# A nanobody interface on an archaeal exosome protein

Target, an archaeal exosome protein: MGVHGGEWRVHASAVDDIQVIEDSLAWLSGDITSVSTQKDKSALGAPMFTIISKMTAKQSIFSLGRLQSESVKQILDSGLESRIDEDKFLHLRIDLDALCRGEGEISVDKNAMVAKGRFKLEVYPGQSVNEVAMGIFEDLRDK

Starting nanobody: QVQLVESGGGLVQPGRSLRLSCAASGYTIIDSLMAWYRQAPGKQRELVASIFPRGSTYYADSVKGRFTISRDNGKNTVYLQMNSLKPEDTAVYYCNVIGVGYWGQGTQVTVSS

A model of the two together, with the target as the first chain:
Amino acid sequence: MGVHGGEWRVHASAVDDIQVIEDSLAWLSGDITSVSTQKDKSALGAPMFTIISKMTAKQSIFSLGRLQSESVKQILDSGLESRIDEDKFLHLRIDLDALCRGEGEISVDKNAMVAKGRFKLEVYPGQSVNEVAMGIFEDLRDK
Amino acid sequence: QVQLVESGGGLVQPGRSLRLSCAASGYTIIDSLMAWYRQAPGKQRELVASIFPRGSTYYADSVKGRFTISRDNGKNTVYLQMNSLKPEDTAVYYCNVIGVGYWGQGTQVTVSS
Repeated sequence: MGVHGGEWRVHASAVDDIQVIEDSLAWLSGDITSVSTQKDKSALGAPMFTIISKMTAKQSIFSLGRLQSESVKQILDSGLESRIDEDKFLHLRIDLDALCRGEGEISVDKNAMVAKGRFKLEVYPGQSVNEVAMGIFEDLRDK
Repeated sequence: QVQLVESGGGLVQPGRSLRLSCAASGYTIIDSLMAWYRQAPGKQRELVASIFPRGSTYYADSVKGRFTISRDNGKNTVYLQMNSLKPEDTAVYYCNVIGVGYWGQGTQVTVSS
């Protein structure tokens, strides 16, 4: 349906509420088994956490459906080209505080705590990457 | 048809407790992010508390430590335990399914000194 799969990723520290972040990503993906947490140390030895939800194609479309209507509109109005990299990954940043309240709100603040989404676009010969991405978001808007 | 029915509101003195209930019918809440909102006269509706399907909760700063949201999926019901009530907690309290747009009709809580 326009994606091969995707992931949401949060980088957190010991002062963050890891369980809330895990539960929010589980809700966002629609699959409570999709979330894993890796505990590591920074170069200075402080605890660090990487919380990841990896998603199938179906789960990725479901998860994108959790975005607020206002955020879908914002993405469509601003265009998708700046959000797609050379490897055909669509990148999204959603506000972490809002997510922990159950709001799928796009963030443009580079300093905000965010969940970073990365979605591999399914682009066949003859298709434009931008047209595939726009189609996904137009379908979300029209639901 | 989907209904969310709030109950448990009333008039209480400051420092007392109330427990609100939100019973859902026509919709199963087990996989839903459930929330309580409130609206005081002349103010915008604000999120008070929410609870994820896996059990993690969120609380507005103004109620943190005093209010507790919980769910009983077997009874298809969400609760808000409100302790140490203050006059500024006076509002109509609404139950909501986040992301879906189902709302109850609300229950009045009045805290009067």

The site was a largely helical patch of the target, with acidic Asp23 and aromatic Trp27 in one segment, and Arg101 leading into a loop at Gly102 and Glu103 in another. Nanobody residues are numbered sequentially, not by an antibody scheme. All structures and effects on binding were computed, and none was tested experimentally. Each step mutated the template, meaning the best design so far.

## Around target Trp27 and Gly102

Step 1 was Leu33Tyr/Tyr58Lys/Ile98Ala. Binder Leu33 had rested on target Trp27 and Gly102, Tyr58 on target Arg101, and Ile98 on target Gly102. The combination was predicted to weaken binding greatly. No reliable pose emerged, so contacts could not explain the loss, although lysine may have repelled target Arg101.

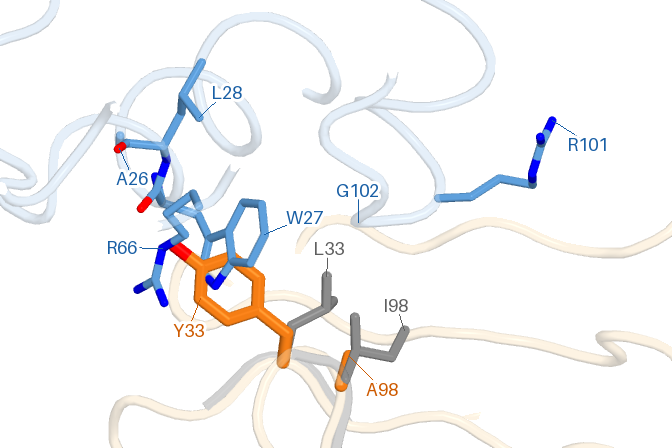
Leu33Tyr/Ile98Ala is overlaid on the template's pose near target Trp27 and Gly102, with old side chains gray, new ones orange and target residues blue. Each close-up shows one of several predicted models, with close polar atoms joined by dashes; only those that persist from model to model count as bonds in the text.

Step 2, Asp31Ser/Leu33Tyr/Tyr58Lys, repeated two of those mutations and replaced binder Asp31, which only grazed target Trp27. Predicted affinity fell sharply, and the pose was uncertain. Keeping binder Ile98 had not been enough, which cast suspicion on the shared pair.

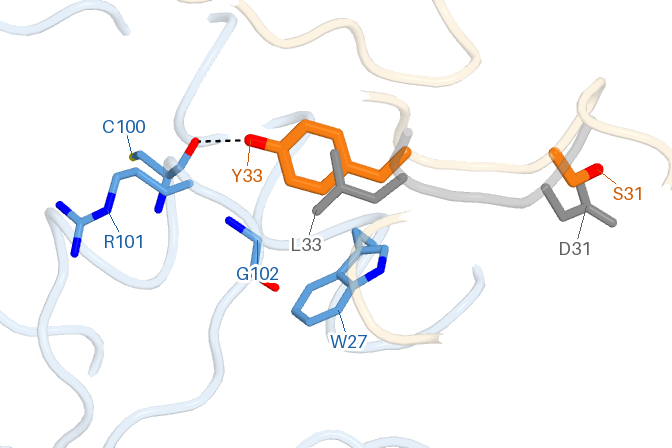
Asp31Ser/Leu33Tyr is shown with target Trp27, Arg101 and Gly102.

Step 3, Gly99Ala, added a methyl group to a CDR3 residue with no consistent target contact. Applied to the template, it strongly favored modeled binding and was carried forward. Ala99 lay against target Trp27, and may have helped by covering the ring or stiffening the loop.

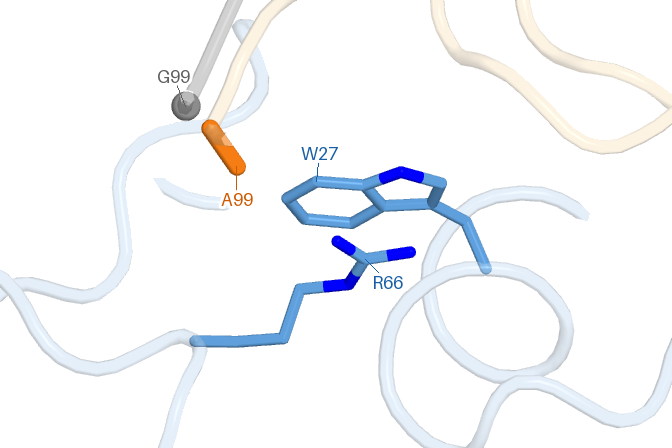
Gly99Ala is shown with target Trp27 and Arg66.

## CDR1, CDR2 and the target helices

Step 4 was Phe52Asp/Pro53Ala/Arg54Tyr. Binder Phe52 had covered target Asp23, Ser24, Trp27 and Cys100, and Pro53 had touched target Trp27. Binder Arg54 had formed a salt bridge to target Asp23 and a hydrogen bond to the target's Ile32 backbone. Together, the mutations were a major predicted setback. No dependable pose remained, plausibly because they removed the salt bridge and put an acid beside target Asp23.

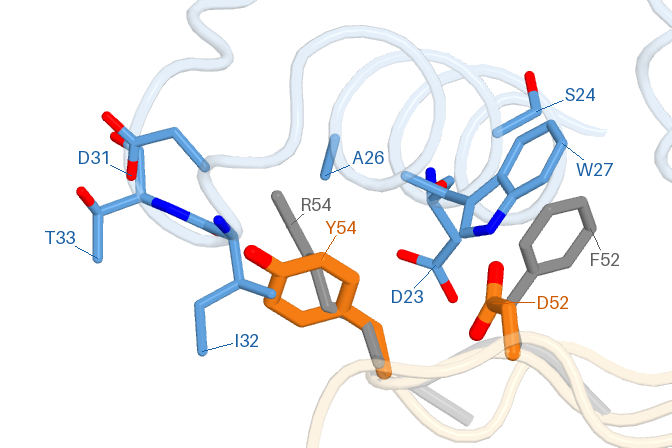
Phe52Asp/Arg54Tyr is overlaid on the template's pose near target Asp23, Trp27 and Ile32.

Step 5, Asp31Ile/Leu33Phe/Tyr58Phe, replaced residues that had respectively brushed target Trp27 and Ile32, covered target Trp27 and Gly102, and leaned on target Arg101. The computed interface was far worse than the template's. Without a trustworthy pose, the cause stayed unresolved.

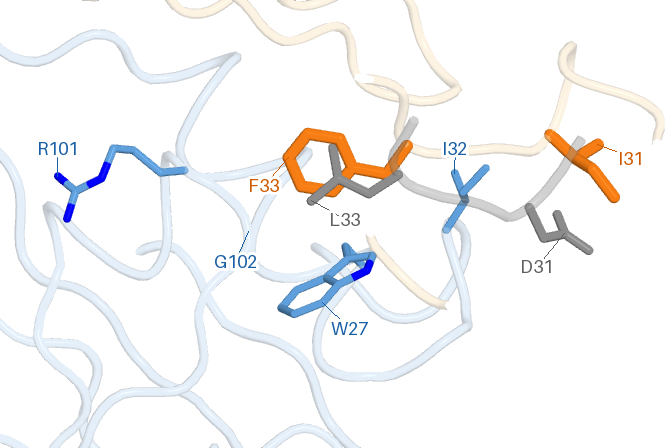
Asp31Ile/Leu33Phe is shown with target Trp27, Ile32 and Gly102.

Step 6 was Leu33Tyr/Arg54Leu/Ser56Ala. Besides changing the leucine on target Trp27, it replaced two partners of target Asp23: the salt-bridging arginine and a hydrogen-bonding serine that also touched target Val20. The predicted effect was strongly unfavorable. The binder could not be placed reliably, perhaps because target Asp23 lost polar partners, though binder Tyr33 also remained suspect.

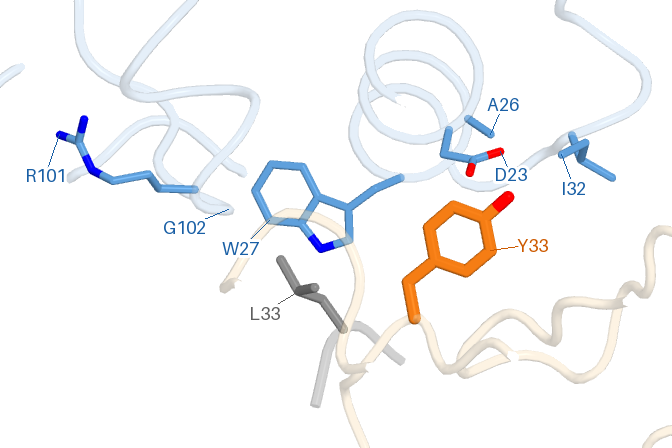
Leu33Tyr is shown with target Asp23, Trp27 and Gly102.

## CDR1, CDR3 and the target loop

Step 7 was Leu33Ile/Ser50Gly/Ile98His. Binder Leu33 and Ile98 had both contacted target Trp27 and Gly102, while binder Ser50 had no regular partner. The set was predicted to strengthen binding, and all three mutations entered the template.

His98 kept both contacts and added a hydrogen bond to the target's Gly102 backbone, Ile33 touched only target Trp27, and Gly50 made no lasting contact. Elsewhere, binder Phe52 reached target Gly102, binder Tyr58 hydrogen-bonded to the target's Arg101 backbone, and binder Ala99 left target Trp27. Pairing with exposed backbone probably contributed to the gain.

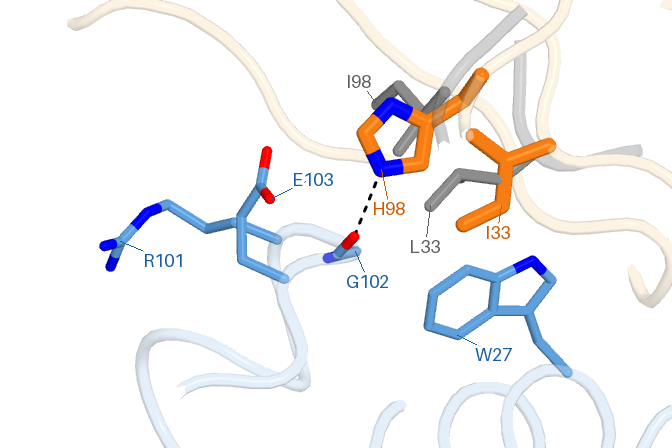
Leu33Ile/Ile98His is shown with target Trp27, Gly102 and Glu103.

Step 8 was Asp31Tyr/Ile33Phe. Binder Asp31 had skimmed target Trp27, Ile32 and Arg66, and Ile33 had sat on target Trp27. Predicted affinity stayed about where it was, so the template was retained. Phe33 spanned target Trp27, Arg101 and Gly102, the Tyr31 backbone hydrogen-bonded to target Arg66, and binder Leu47 met target Arg101. However, binder Tyr58 lost its hydrogen bond and His98 its packing on target Gly102, possibly canceling those gains.

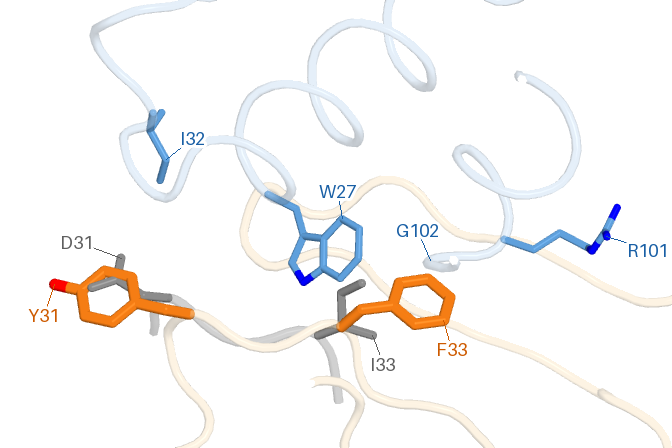
Asp31Tyr/Ile33Phe is shown with target Trp27, Arg101 and Gly102.

Step 9, His98Ile, reverted the residue that touched target Trp27 and hydrogen-bonded to target Gly102. It strongly disfavored modeled binding. Isoleucine still touched that glycine but could not supply the bond, and binder Phe52 lost its contact there. This single mutation showed that His98 mattered, probably through its polar ring.

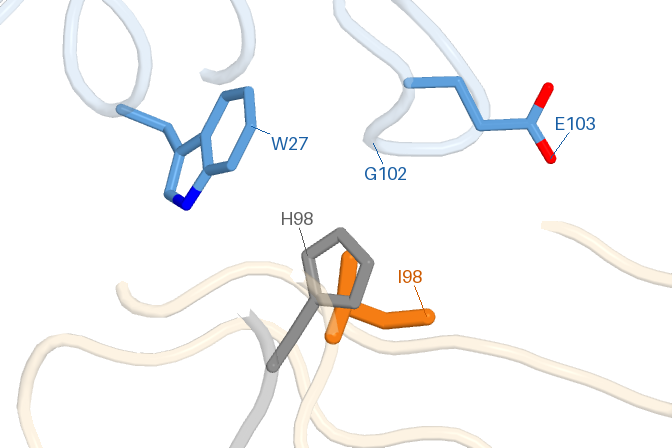
His98Ile is shown with target Trp27, Gly102 and Glu103.

## The surface from target Trp27 to Arg101

Step 10 was Pro53His/Gly55Ala/Tyr58Phe. Binder Pro53 had rested on target Trp27, Gly55 had grazed target Asp23, and Tyr58 had lain along target Arg101, bonding to its backbone. The change was a severe predicted setback, with no credible pose. The missing hydroxyl or a reshaped CDR2 turn could have been responsible.

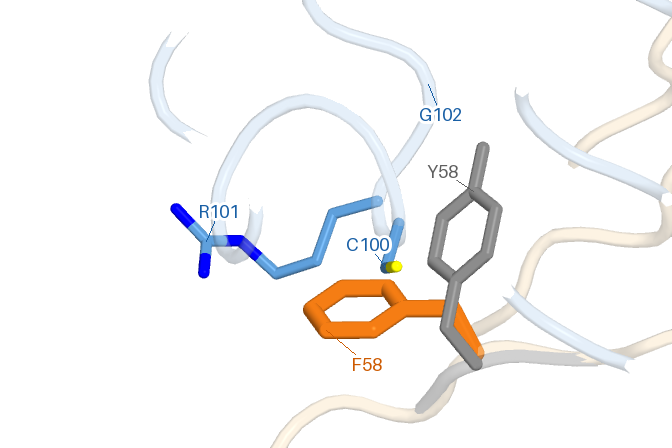
Tyr58Phe is overlaid on the template's pose near target Cys100, Arg101 and Gly102.

Step 11, Phe52Tyr/Tyr58Thr, altered the ring nestled among target Asp23, Ser24, Trp27, Cys100 and Gly102, and removed the ring on target Arg101. Binding was expected to be much poorer than the template's. The pose was unresolved, but an added hydroxyl may have crowded the first site, and threonine may have been too short for the second.

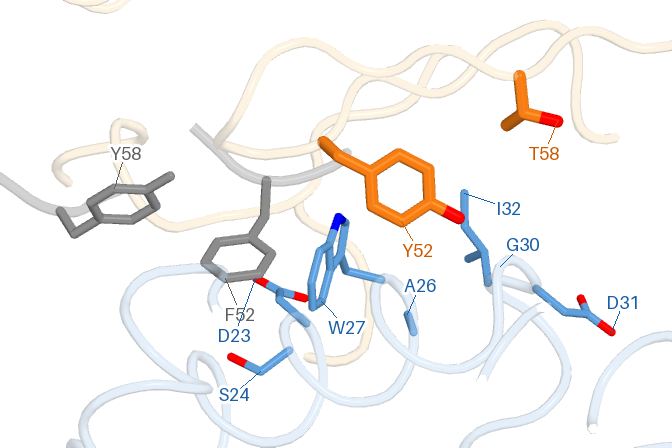
Phe52Tyr/Tyr58Thr is shown with target Asp23, Ser24 and Trp27.

Step 12, Ile33Pro/His98Ile, replaced two residues on target Trp27, the second also bonded to target Gly102. The computed effect was highly unfavorable. Pro33 still touched the tryptophan and Ile98 the glycine, but the hydrogen bond vanished and binder Pro53 left target Trp27. Given step 9, losing histidine may have been sufficient.

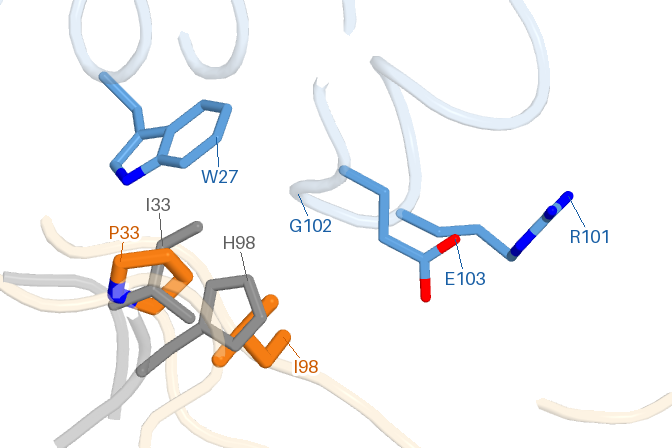
Ile33Pro/His98Ile is shown with target Trp27 and Gly102.

Step 13, Pro53Asn/Tyr58Arg, exchanged the proline on target Trp27 and the tyrosine on target Arg101. It was predicted to weaken binding greatly and gave no reliable pose. Repulsion between arginines was plausible, but neutral replacements for binder Tyr58 had also fared badly, always alongside other mutations.

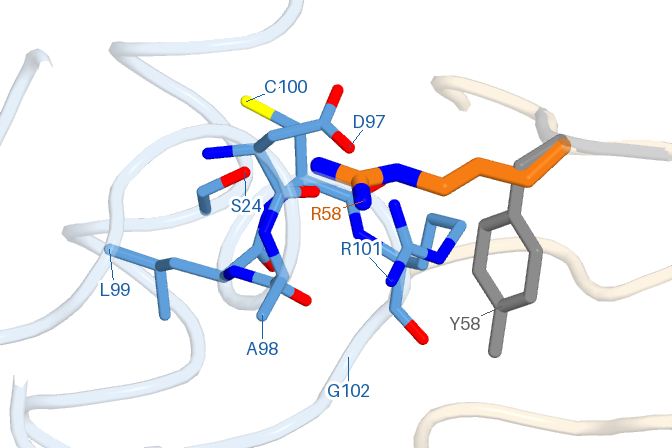
Tyr58Arg is overlaid on the template's pose near target Cys100, Arg101 and Gly102.

## Around target Asp23 and Trp27

Step 14 was Ile33Leu/Arg54Ala. Binder Ile33 had touched target Trp27, while Arg54 had engaged target Asp23, Ala26 and Ile32. Predicted affinity fell. Leu33 kept the tryptophan contact and Ala54 still touched target Asp23 and Ile32, but the salt bridge and hydrogen bond were gone, a likely cause of the decline.

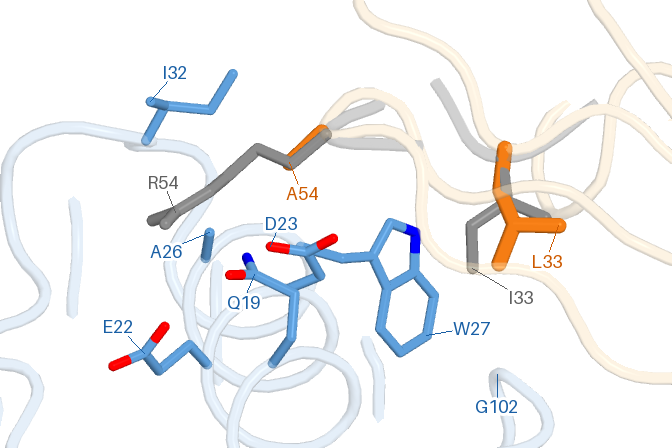
Ile33Leu/Arg54Ala is shown with target Asp23, Trp27 and Ile32.

Step 15, Ile33Phe/Val100Ala, enlarged a residue on target Trp27 and trimmed a CDR3 residue with no persistent target contact. The pair strongly favored modeled binding and joined the template. Phe33 again spanned target Trp27, Arg101 and Gly102, while Ala100 made no regular contact. Binder Leu47, His98 and Ala99 gained contacts with target Arg101, Glu103 and Arg66, respectively, although binder Tyr58 lost its hydrogen bond. Since Phe33 had brought no net gain in step 8, the smaller Ala100 may have let CDR3 settle around it, but neither mutation was tested alone.

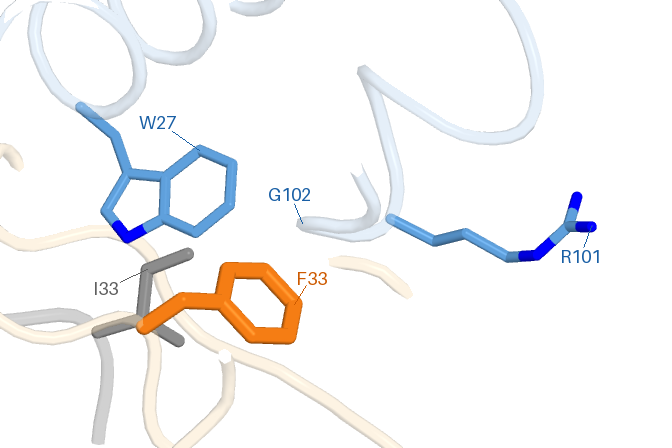
Ile33Phe is shown with target Trp27, Arg101 and Gly102.

Step 16, Arg54Ser, removed the side chain that touched target Ile32 and paired with target Asp23. Even alone, it was a large predicted setback, leaving the pose uncertain. Like the other replacements tried here, serine lacked a positive charge, which suggested that the salt bridge mattered.

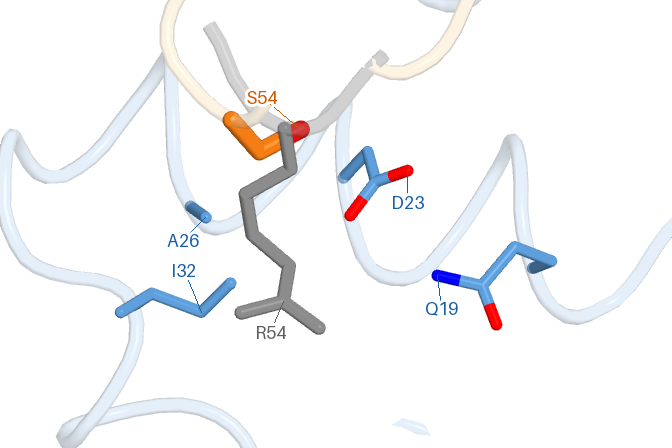
Arg54Ser is shown with target Asp23, Ala26 and Ile32.

Step 17, Pro53Leu, replaced the proline resting on target Trp27. The computed interface was far worse than the template's. Despite its size, leucine made no sustained target contact, so proline's compact ring and backbone restraint probably suited this turn.

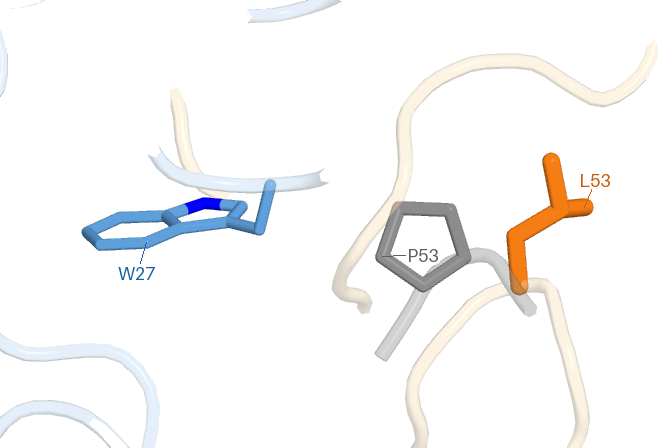
Pro53Leu is shown with target Trp27.

## The whole interface

The best design came from step 15 and carried Leu33Phe/Ser50Gly/Ile98His/Gly99Ala/Val100Ala. Its interface was modeled with confidence, and its predicted binding was far better than the starting nanobody's.

Final sequence: QVQLVESGGGLVQPGRSLRLSCAASGYTIIDSFMAWYRQAPGKQRELVAGIFPRGSTYYADSVKGRFTISRDNGKNTVYLQMNSLKPEDTAVYYCNVHAAGYWGQGTQVTVSS

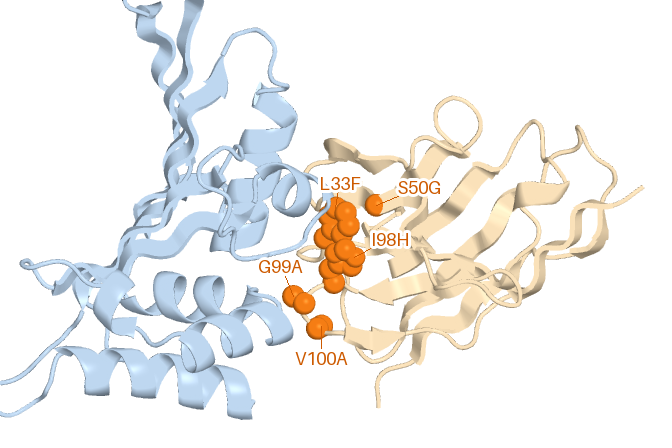
The final complex is shown with the target pale blue, the binder pale orange and side chains changed from the start as orange spheres.

The predictions favored a preserved CDR2 in the binder: long, positive Arg54 and small, polar Ser56 facing target Asp23, aromatic Phe52 and compact Pro53 on target Trp27, and aromatic Tyr58 on target Arg101. Single mutations supported Arg54 and Pro53, while the case for the others rested on contacts and combined mutations.

They also favored hydrogen-bonding His98 at the target's Gly102 backbone, alanine over glycine at binder position 99, and binder Phe33 together with a small Ala100. The changes to avoid, by these predictions, were removing the charge at binder position 54, replacing its neighboring proline, and exchanging His98 for an aliphatic residue. Combinations that put tyrosine at binder position 33 or replaced Phe52 or Tyr58 were also consistently disfavored.